User: The target is a LytTR family transcriptional regulator DNA-binding domain-containing protein from Cohnella, and the binder is a nanobody.

Target sequence: MWLSVTRDQEGRSGLLNVSIEDVLYLESDFEKWVRVHTREEHFYIAGTLIYWTNAFQAAGHAFQKVDRNIVVHEPKIKRLDPVFAMAYFDCEIDKHAKKITLAQKYYKELVRKAGQHELTIMIAAAT

Starting design: QVQLQESGGGLVQAGGSLRLTCALSERDYEIVFLGWFRQPPGKEREFVASLNRKSGRTHYTDSVKGRFTISRDNAENTLYLQMNSLKTEDTAVYYCAAIAFSRDDPDDLYIYWGQGTQVTVSS

This is the structural model for those sequences.
């Protein structure tokens, strides 16, 4: 399944397609546009985090709200830093690795899911 | 509360082996993950290995894969780190850690750390 995005907030770069399987997380600044993060870059879509969360969940994709402004593609989480409640999308991380902070409620849920084998997540502090 | 106590550190020559031991004592907590971390001189604490308490699944940082093994003995309530083919860059204070939920307040999640044990690898 494909998502039509732009490289800029105003759509002047034109439309391009990103696979939903490449989407790591969505981010908003509480304006009209949503930033779409992939491993190497980010893009923009119109609408709200609530709209896209509902649309992805209705289509069977495991997207979850993890903070007021962040919705994560939960199966893409590969590493959890338990000291700082941060999630990473690679088992090995460098200073360029994308990461998200987790609200305490979601952090606890994620740890519990990982402990119950609902998700395969490496528990490791960032270096 | 979870109590963790490391032992087995010391001075060893490169290429040698050490076995670290972490004695676990718990009351009123459910441990979900166990692990080893290390703090090299002048660096931040870094991940070494983890073990899922329920499944036994293990993960290792790349620099120790094939050389280090995390394991536990349920009968002795003990976590181990077997360290083989030691290198000078393995020199660090090693900490065992536990991630646990309180049984009295199941919404409370804690990370418990041991006091640390020094491992020094000389060339």
């Amino acid at each position: 399944m494909w998502l039509s995005v732009t490289r800029d907030q105003e759509g002047r770069s034109g439309l391009l397609n990103v696979s939903i399987e490449d989407v790591l997380y969505l981010e908003s600044d509480f304006e009209k546009w949503v930033r779409v993060h992939t491993r190497e870059e980010h893009f923009y879509i119109a609408g709200t985090l609530i709209y896209w969360t509902n649309a992805f969940q209705a289509a069977g994709h495991a997207f979850q709200k993890v903070d007021r402004n962040i919705v994560v593609h939960e199966p893409k989480i590969k590493r959890l830093d338990p000291v700082f409640a941060m999630a990473y999308f690679d088992c090995e991380i460098d200073k360029h690795a994308k990461k998200i902070t987790l609200a305490q409620k979601y952090y606890k849920e994620l740890v519990r899911k990982a402990g119950q084998h609902e998700l395969t997540i490496m528990i490791a502090a960032a270096t | 509360q979870v109590q963790l106590q490391e032992s087995g550190g010391g001075l060893v020559q490169a290429g040698g082996s050490l076995r670290l031991t972490c004695a676990l004592s718990e009351r009123d907590y459910e441990i979900v993950f166990l692990g080893w971390f290390r703090q090299p001189p002048g660096k931040e604490r870094e991940f070494v290995a983890s073990l899922n308490r329920k499944s036994g699944r293990t993960h290792y940082t790349d620099s120790v894969k094939g050389r280090f093994t995390i394991s536990r003995d349920n009968a002795e309530n003990t976590l181990y780190l077997q360290m083989n083919s030691l290198k000078t860059e393995d020199t660090a204070v090693y900490y065992c850690a536990a991630i646990a939920f309180s049984r009295d307040d199941p919404d409370d999640l804690y990370i418990y750390w041991g006091q640390g044990t020094q491992v020094t690898v000389s060339s």

How does this design sit on the target?

Advisor: It covers a target helix and the following C-terminal loop. Numbering runs sequentially along each chain, without an antibody scheme. In CDR3, F101 and L109 rest against the helix around K108 and V111, while I99 and I111 meet target P82. CDR1's F33 lies over the helix's end, CDR2 reaches target A114, H117, T120 and M122, and framework F37 and F47 cover target M122 to A125. All structures and outcomes here are computed predictions, untested by experiment.

User: How does H59F/L109Y alter the interaction?

Advisor: The predicted interaction is greatly diminished. Binder H59 normally lies against target M122, and L109 against target Y107, K108 and V111. The variant cannot be placed reliably, so its contacts offer no explanation, and neither swap can be blamed alone. The starting design remains the current lead.

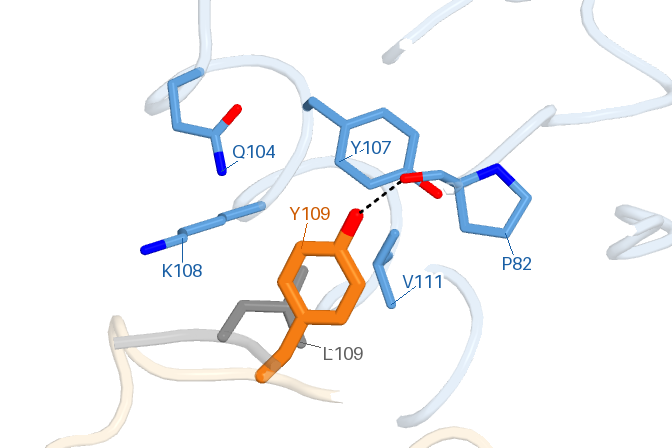
L109Y, with the old side chain gray and the new one orange, is shown beside target Y107, K108 and V111 in blue. In every panel, a dashed line is a polar contact in that particular model; the text follows the consensus of the predictions, so the two can differ.

User: Does S50D/I99N give the target a stronger partner than the current lead?

Advisor: No, a much weaker one is predicted. In the lead, binder S50 grazes target I123 and binder I99 touches target P82. The variant has no dependable pose, though putting more polar groups beside these nonpolar residues may be costly.

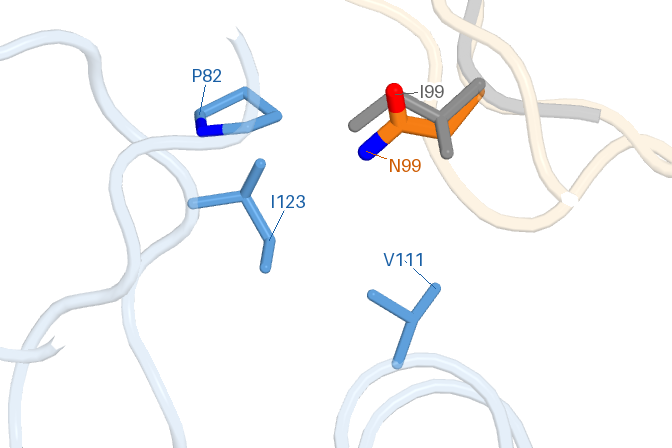
I99N is overlaid on the earlier design's pose, with target P82, V111 and I123.

User: Does F101Y/I111D sacrifice binding strength?

Advisor: Yes, predicted strength drops. Binder F101 lies across target K108, V111 and R112, and binder I111 meets target P82. The new contacts are uncertain. A charge beside proline's nonpolar ring could be unfavorable, but the tyrosine's added hydroxyl might also contribute.

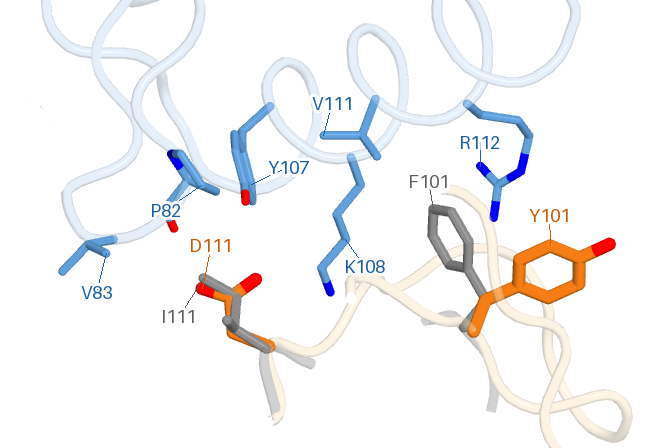
F101Y/I111D is overlaid on the earlier design's pose, with target P82, K108, V111 and R112.

User: True or false: with R57Y/I99L, the binder no longer binds as well as the current lead.

Advisor: False; it is predicted to bind better. Binder Y57 gives up arginine's hydrogen bond to target T120 but rests against both T120 and H117. Binder L99 keeps target P82 and also reaches target V111. Broader packing plausibly explains the gain, though this variant cannot divide the credit. It becomes the current lead.

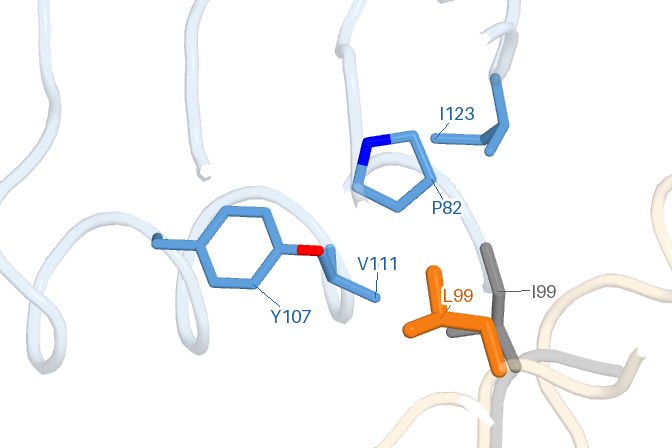
I99L is shown with target P82, Y107, V111 and I123.

User: Does the F33W/L99I variant enhance binding?

Advisor: No, it sharply reduces predicted binding. In the lead, binder F33 fits against target A114, G115 and I123, while L99 spans target P82 and V111. No reliable arrangement emerges for the variant. Tryptophan may be too bulky here, but its effect is entangled with the return to isoleucine.

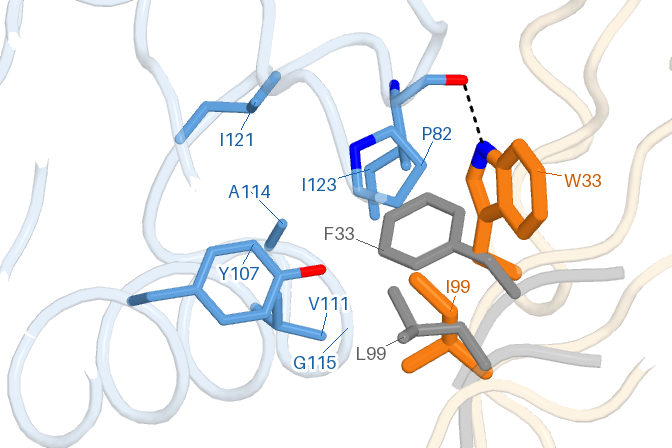
F33W/L99I is shown with target P82, V111, A114, G115 and I123.

User: Relative to the current lead, is V32I/D107W a tighter or a looser binder?

Advisor: Much looser, as modelled. Binder V32 sits against target V111 and G115, and D107 makes a backbone hydrogen bond with target K108. Both swaps add bulk, so crowding is possible, but without a trustworthy pose the cause stays open.

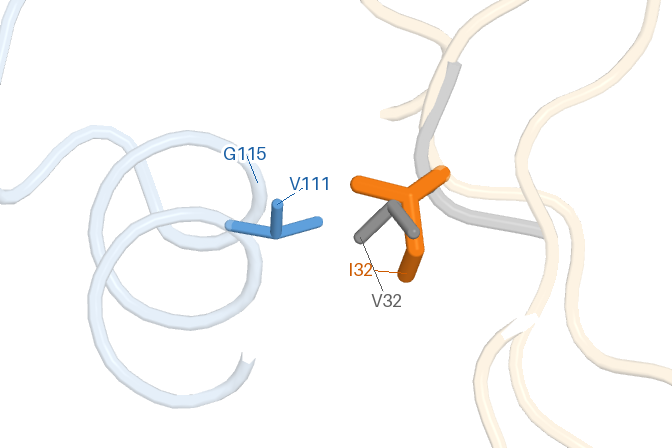
V32I is shown with target V111 and G115.

User: How does P106Q/I111V alter the interaction?

Advisor: The predicted interaction is enhanced. Binder P106's backbone hydrogen bond to target R112 disappears, and Q106 only brushes target K108. The binder's new V111 keeps target P82 but loses V83. Elsewhere, binder D107 gains a salt bridge with target R112. Removing proline may let the loop settle into that pairing, though neither swap is tested alone. Both carry forward in the current lead.

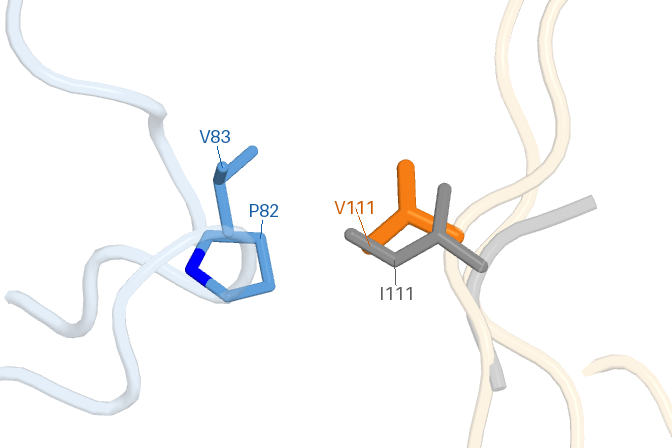
Binder swap I111V is shown with target P82 and V83.

User: Does Y57S give the target a stronger partner?

Advisor: No, the prediction is a weaker one. Binder Y57 covers target H117 and T120, whereas serine hardly reaches H117. Binder K54 also loses its hydrogen bond and packing with target Q116. The ring seems both to supply contact surface and to help position CDR2.

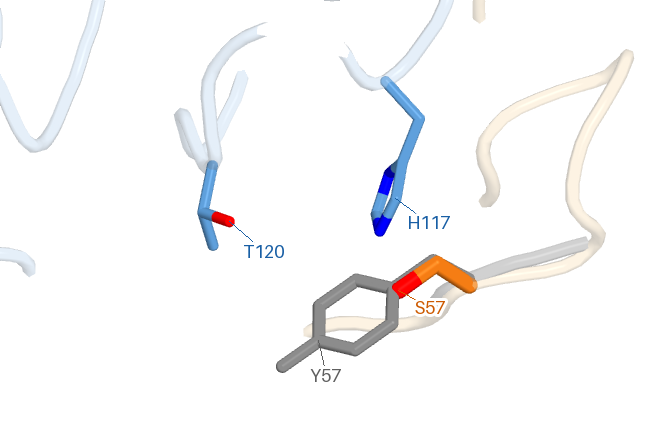
Y57S is shown with target H117 and T120.

User: Does N52S sacrifice binding strength?

Advisor: Yes, a great deal of predicted strength is lost. Binder N52 hydrogen-bonds to the backbone of target A114 and G115, while the shorter serine holds only G115. Binder K54 loses its bond to target Q116, and S55 lets go of target H117. A new hydrogen bond from binder T61 to target E92 does not compensate. Asparagine's amide probably anchors CDR2 at the helix's end, where backbone carbonyls are typically available.

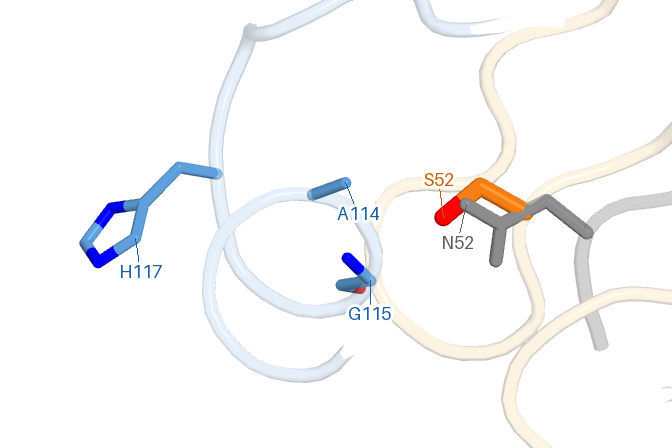
N52S is shown with target A114, G115 and H117.

User: True or false: with S55D, the binder no longer binds as well as the current lead.

Advisor: False; computed binding improves. Serine and aspartate both touch and hydrogen-bond to target H117, so the contacts alone do not explain the gain. A negatively charged carboxylate may simply be a better partner for histidine than a hydroxyl is. This variant becomes the current lead.

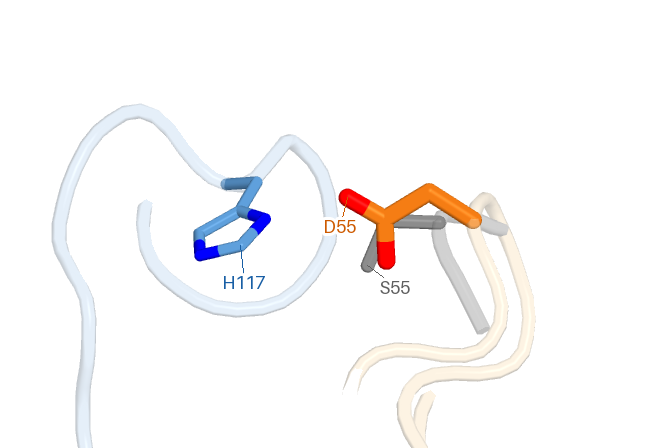
S55D is shown with target H117.

User: Does the D55R variant enhance binding?

Advisor: No, predicted binding falls steeply. Arginine still touches target H117, but its hydrogen bond goes to the backbone of target Q116 instead. Binder K54 loses target Q116 and Y57 loses target T120, while binder F37 and L99 pick up target A124 and I123, respectively. A long, positive side chain next to K54 may unsettle CDR2 more than those additions can offset.

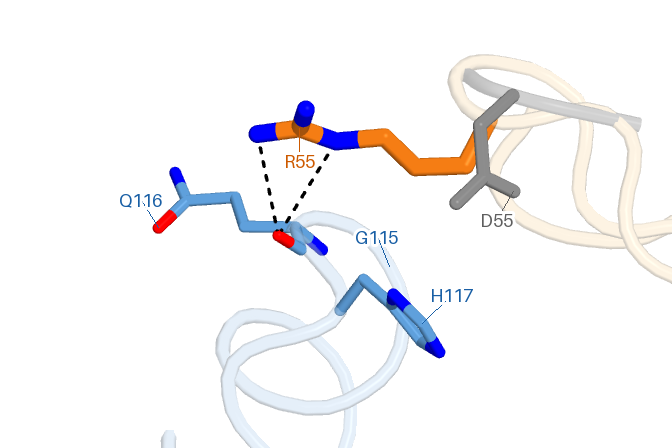
D55R is shown with target G115, Q116 and H117.

User: Is E30Y/D107Q tighter or looser than the current lead?

Advisor: It is predicted to be far looser. Binder E30 and D107 both form salt bridges with target R112. Y30 makes no lasting contact, and Q107 retains only the backbone hydrogen bond to target K108. Losing the charge pairing around R112 is the likely cause, though each swap's share is unknown.

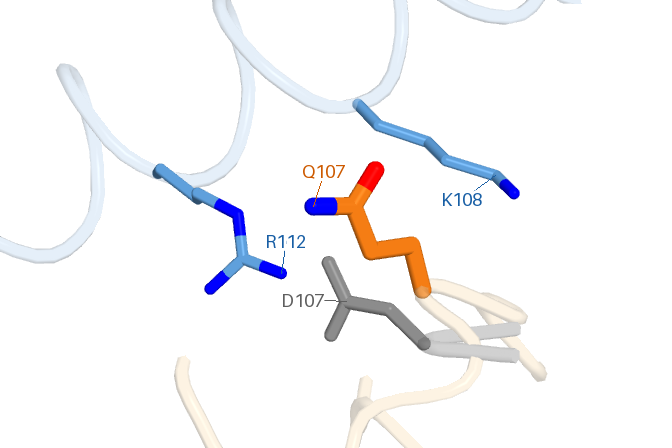
D107Q is shown with target K108 and R112.

User: How does L109I alter the interaction?

Advisor: It leaves the predicted interaction essentially unaltered. Isoleucine keeps leucine's contacts with target Y107 and V111 but drops K108, suggesting that this particular contact is dispensable. The current lead keeps L109.

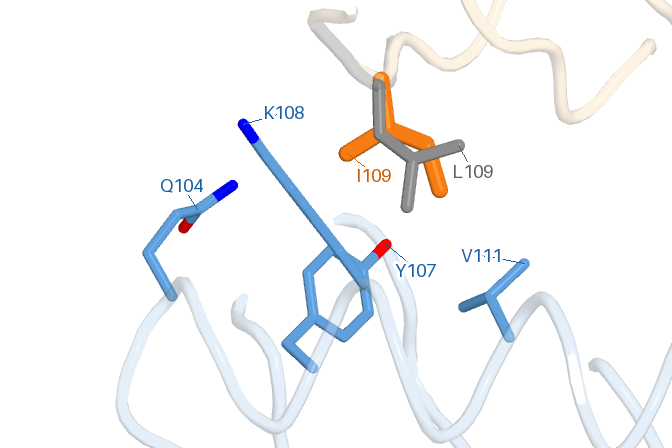
L109I is shown with target Q104, Y107, K108 and V111.

User: Does D55S/Y57R give the target a stronger partner?

Advisor: No, a far weaker one is expected. Binder S55 touches target H117 without aspartate's hydrogen bond, while R57, like tyrosine, lies against target H117 and T120. Binder N52 loses its bond to target G115, and K54 loses target Q116. Restoring these starting residues appears to loosen the wider CDR2 network.

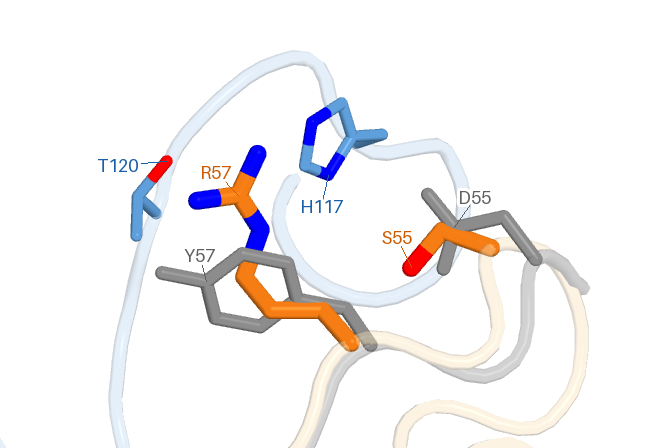
D55S/Y57R is shown with target H117 and T120.

User: Does Y57R alone sacrifice binding strength?

Advisor: Yes, the predicted loss is large, even with D55 in place. Arginine hydrogen-bonds to target H117 and T120, yet gives up tyrosine's packing against T120, and binder K54 again loses target Q116. Together with Y57S, this suggests that the ring's fit matters more here than added hydrogen bonds.

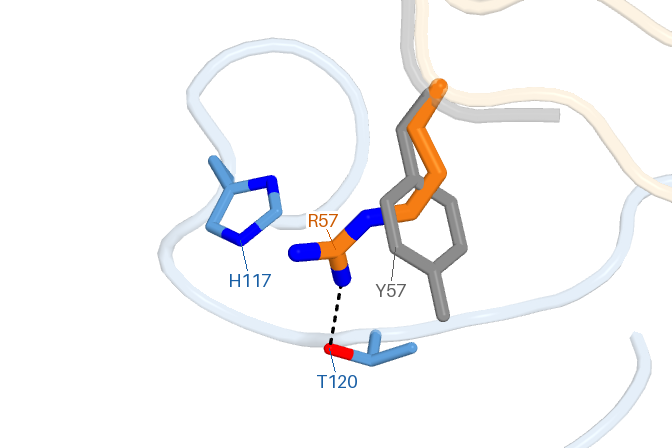
Y57R is shown with target H117 and T120.

User: Which design comes out best overall?

Advisor: The one carrying S55D/R57Y/I99L/P106Q/I111V. It is predicted to bind far better than the starting design, and its interface is modelled with confidence.

Final design: QVQLQESGGGLVQAGGSLRLTCALSERDYEIVFLGWFRQPPGKEREFVASLNRKDGYTHYTDSVKGRFTISRDNAENTLYLQMNSLKTEDTAVYYCAALAFSRDDQDDLYVYWGQGTQVTVSS

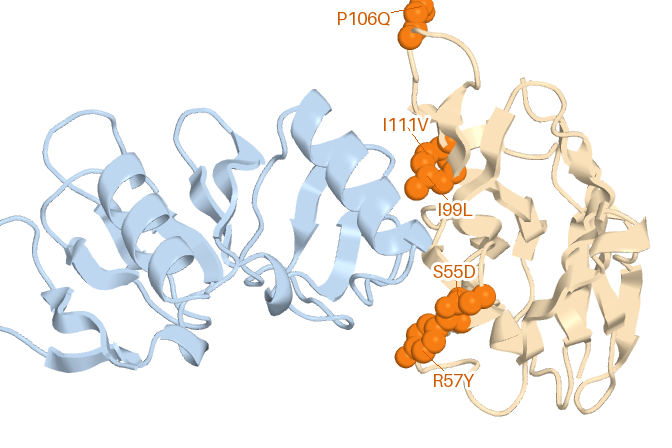
The final complex is shown with the target pale blue, the binder pale orange and the side chains that differ from the start as orange spheres.

User: What does this target want from a binder?

Advisor: The predictions favor a closely fitted CDR2 along target A114 to T120, where single swaps give the clearest evidence. They prefer asparagine at binder position 52 for the target backbone, aspartate at 55 for target H117, and tyrosine at 57 across target H117 and T120, with binder K54 bonded to target Q116.

They also favor acidic residues at binder positions 30 and 107 around target R112, and aliphatic ones at 99 and 111 against target P82, although that evidence comes from paired swaps. Leucine and isoleucine serve about equally at binder position 109. Binder F33, F37, F47 and F101 supply aromatic packing, but none is tested alone.

The predictions argue against serine at binder position 52 or 57 and arginine at 55 or 57. More tentatively, they discourage extra bulk at 32 and 33, polar groups facing target P82, and removing the acidic partners of target R112.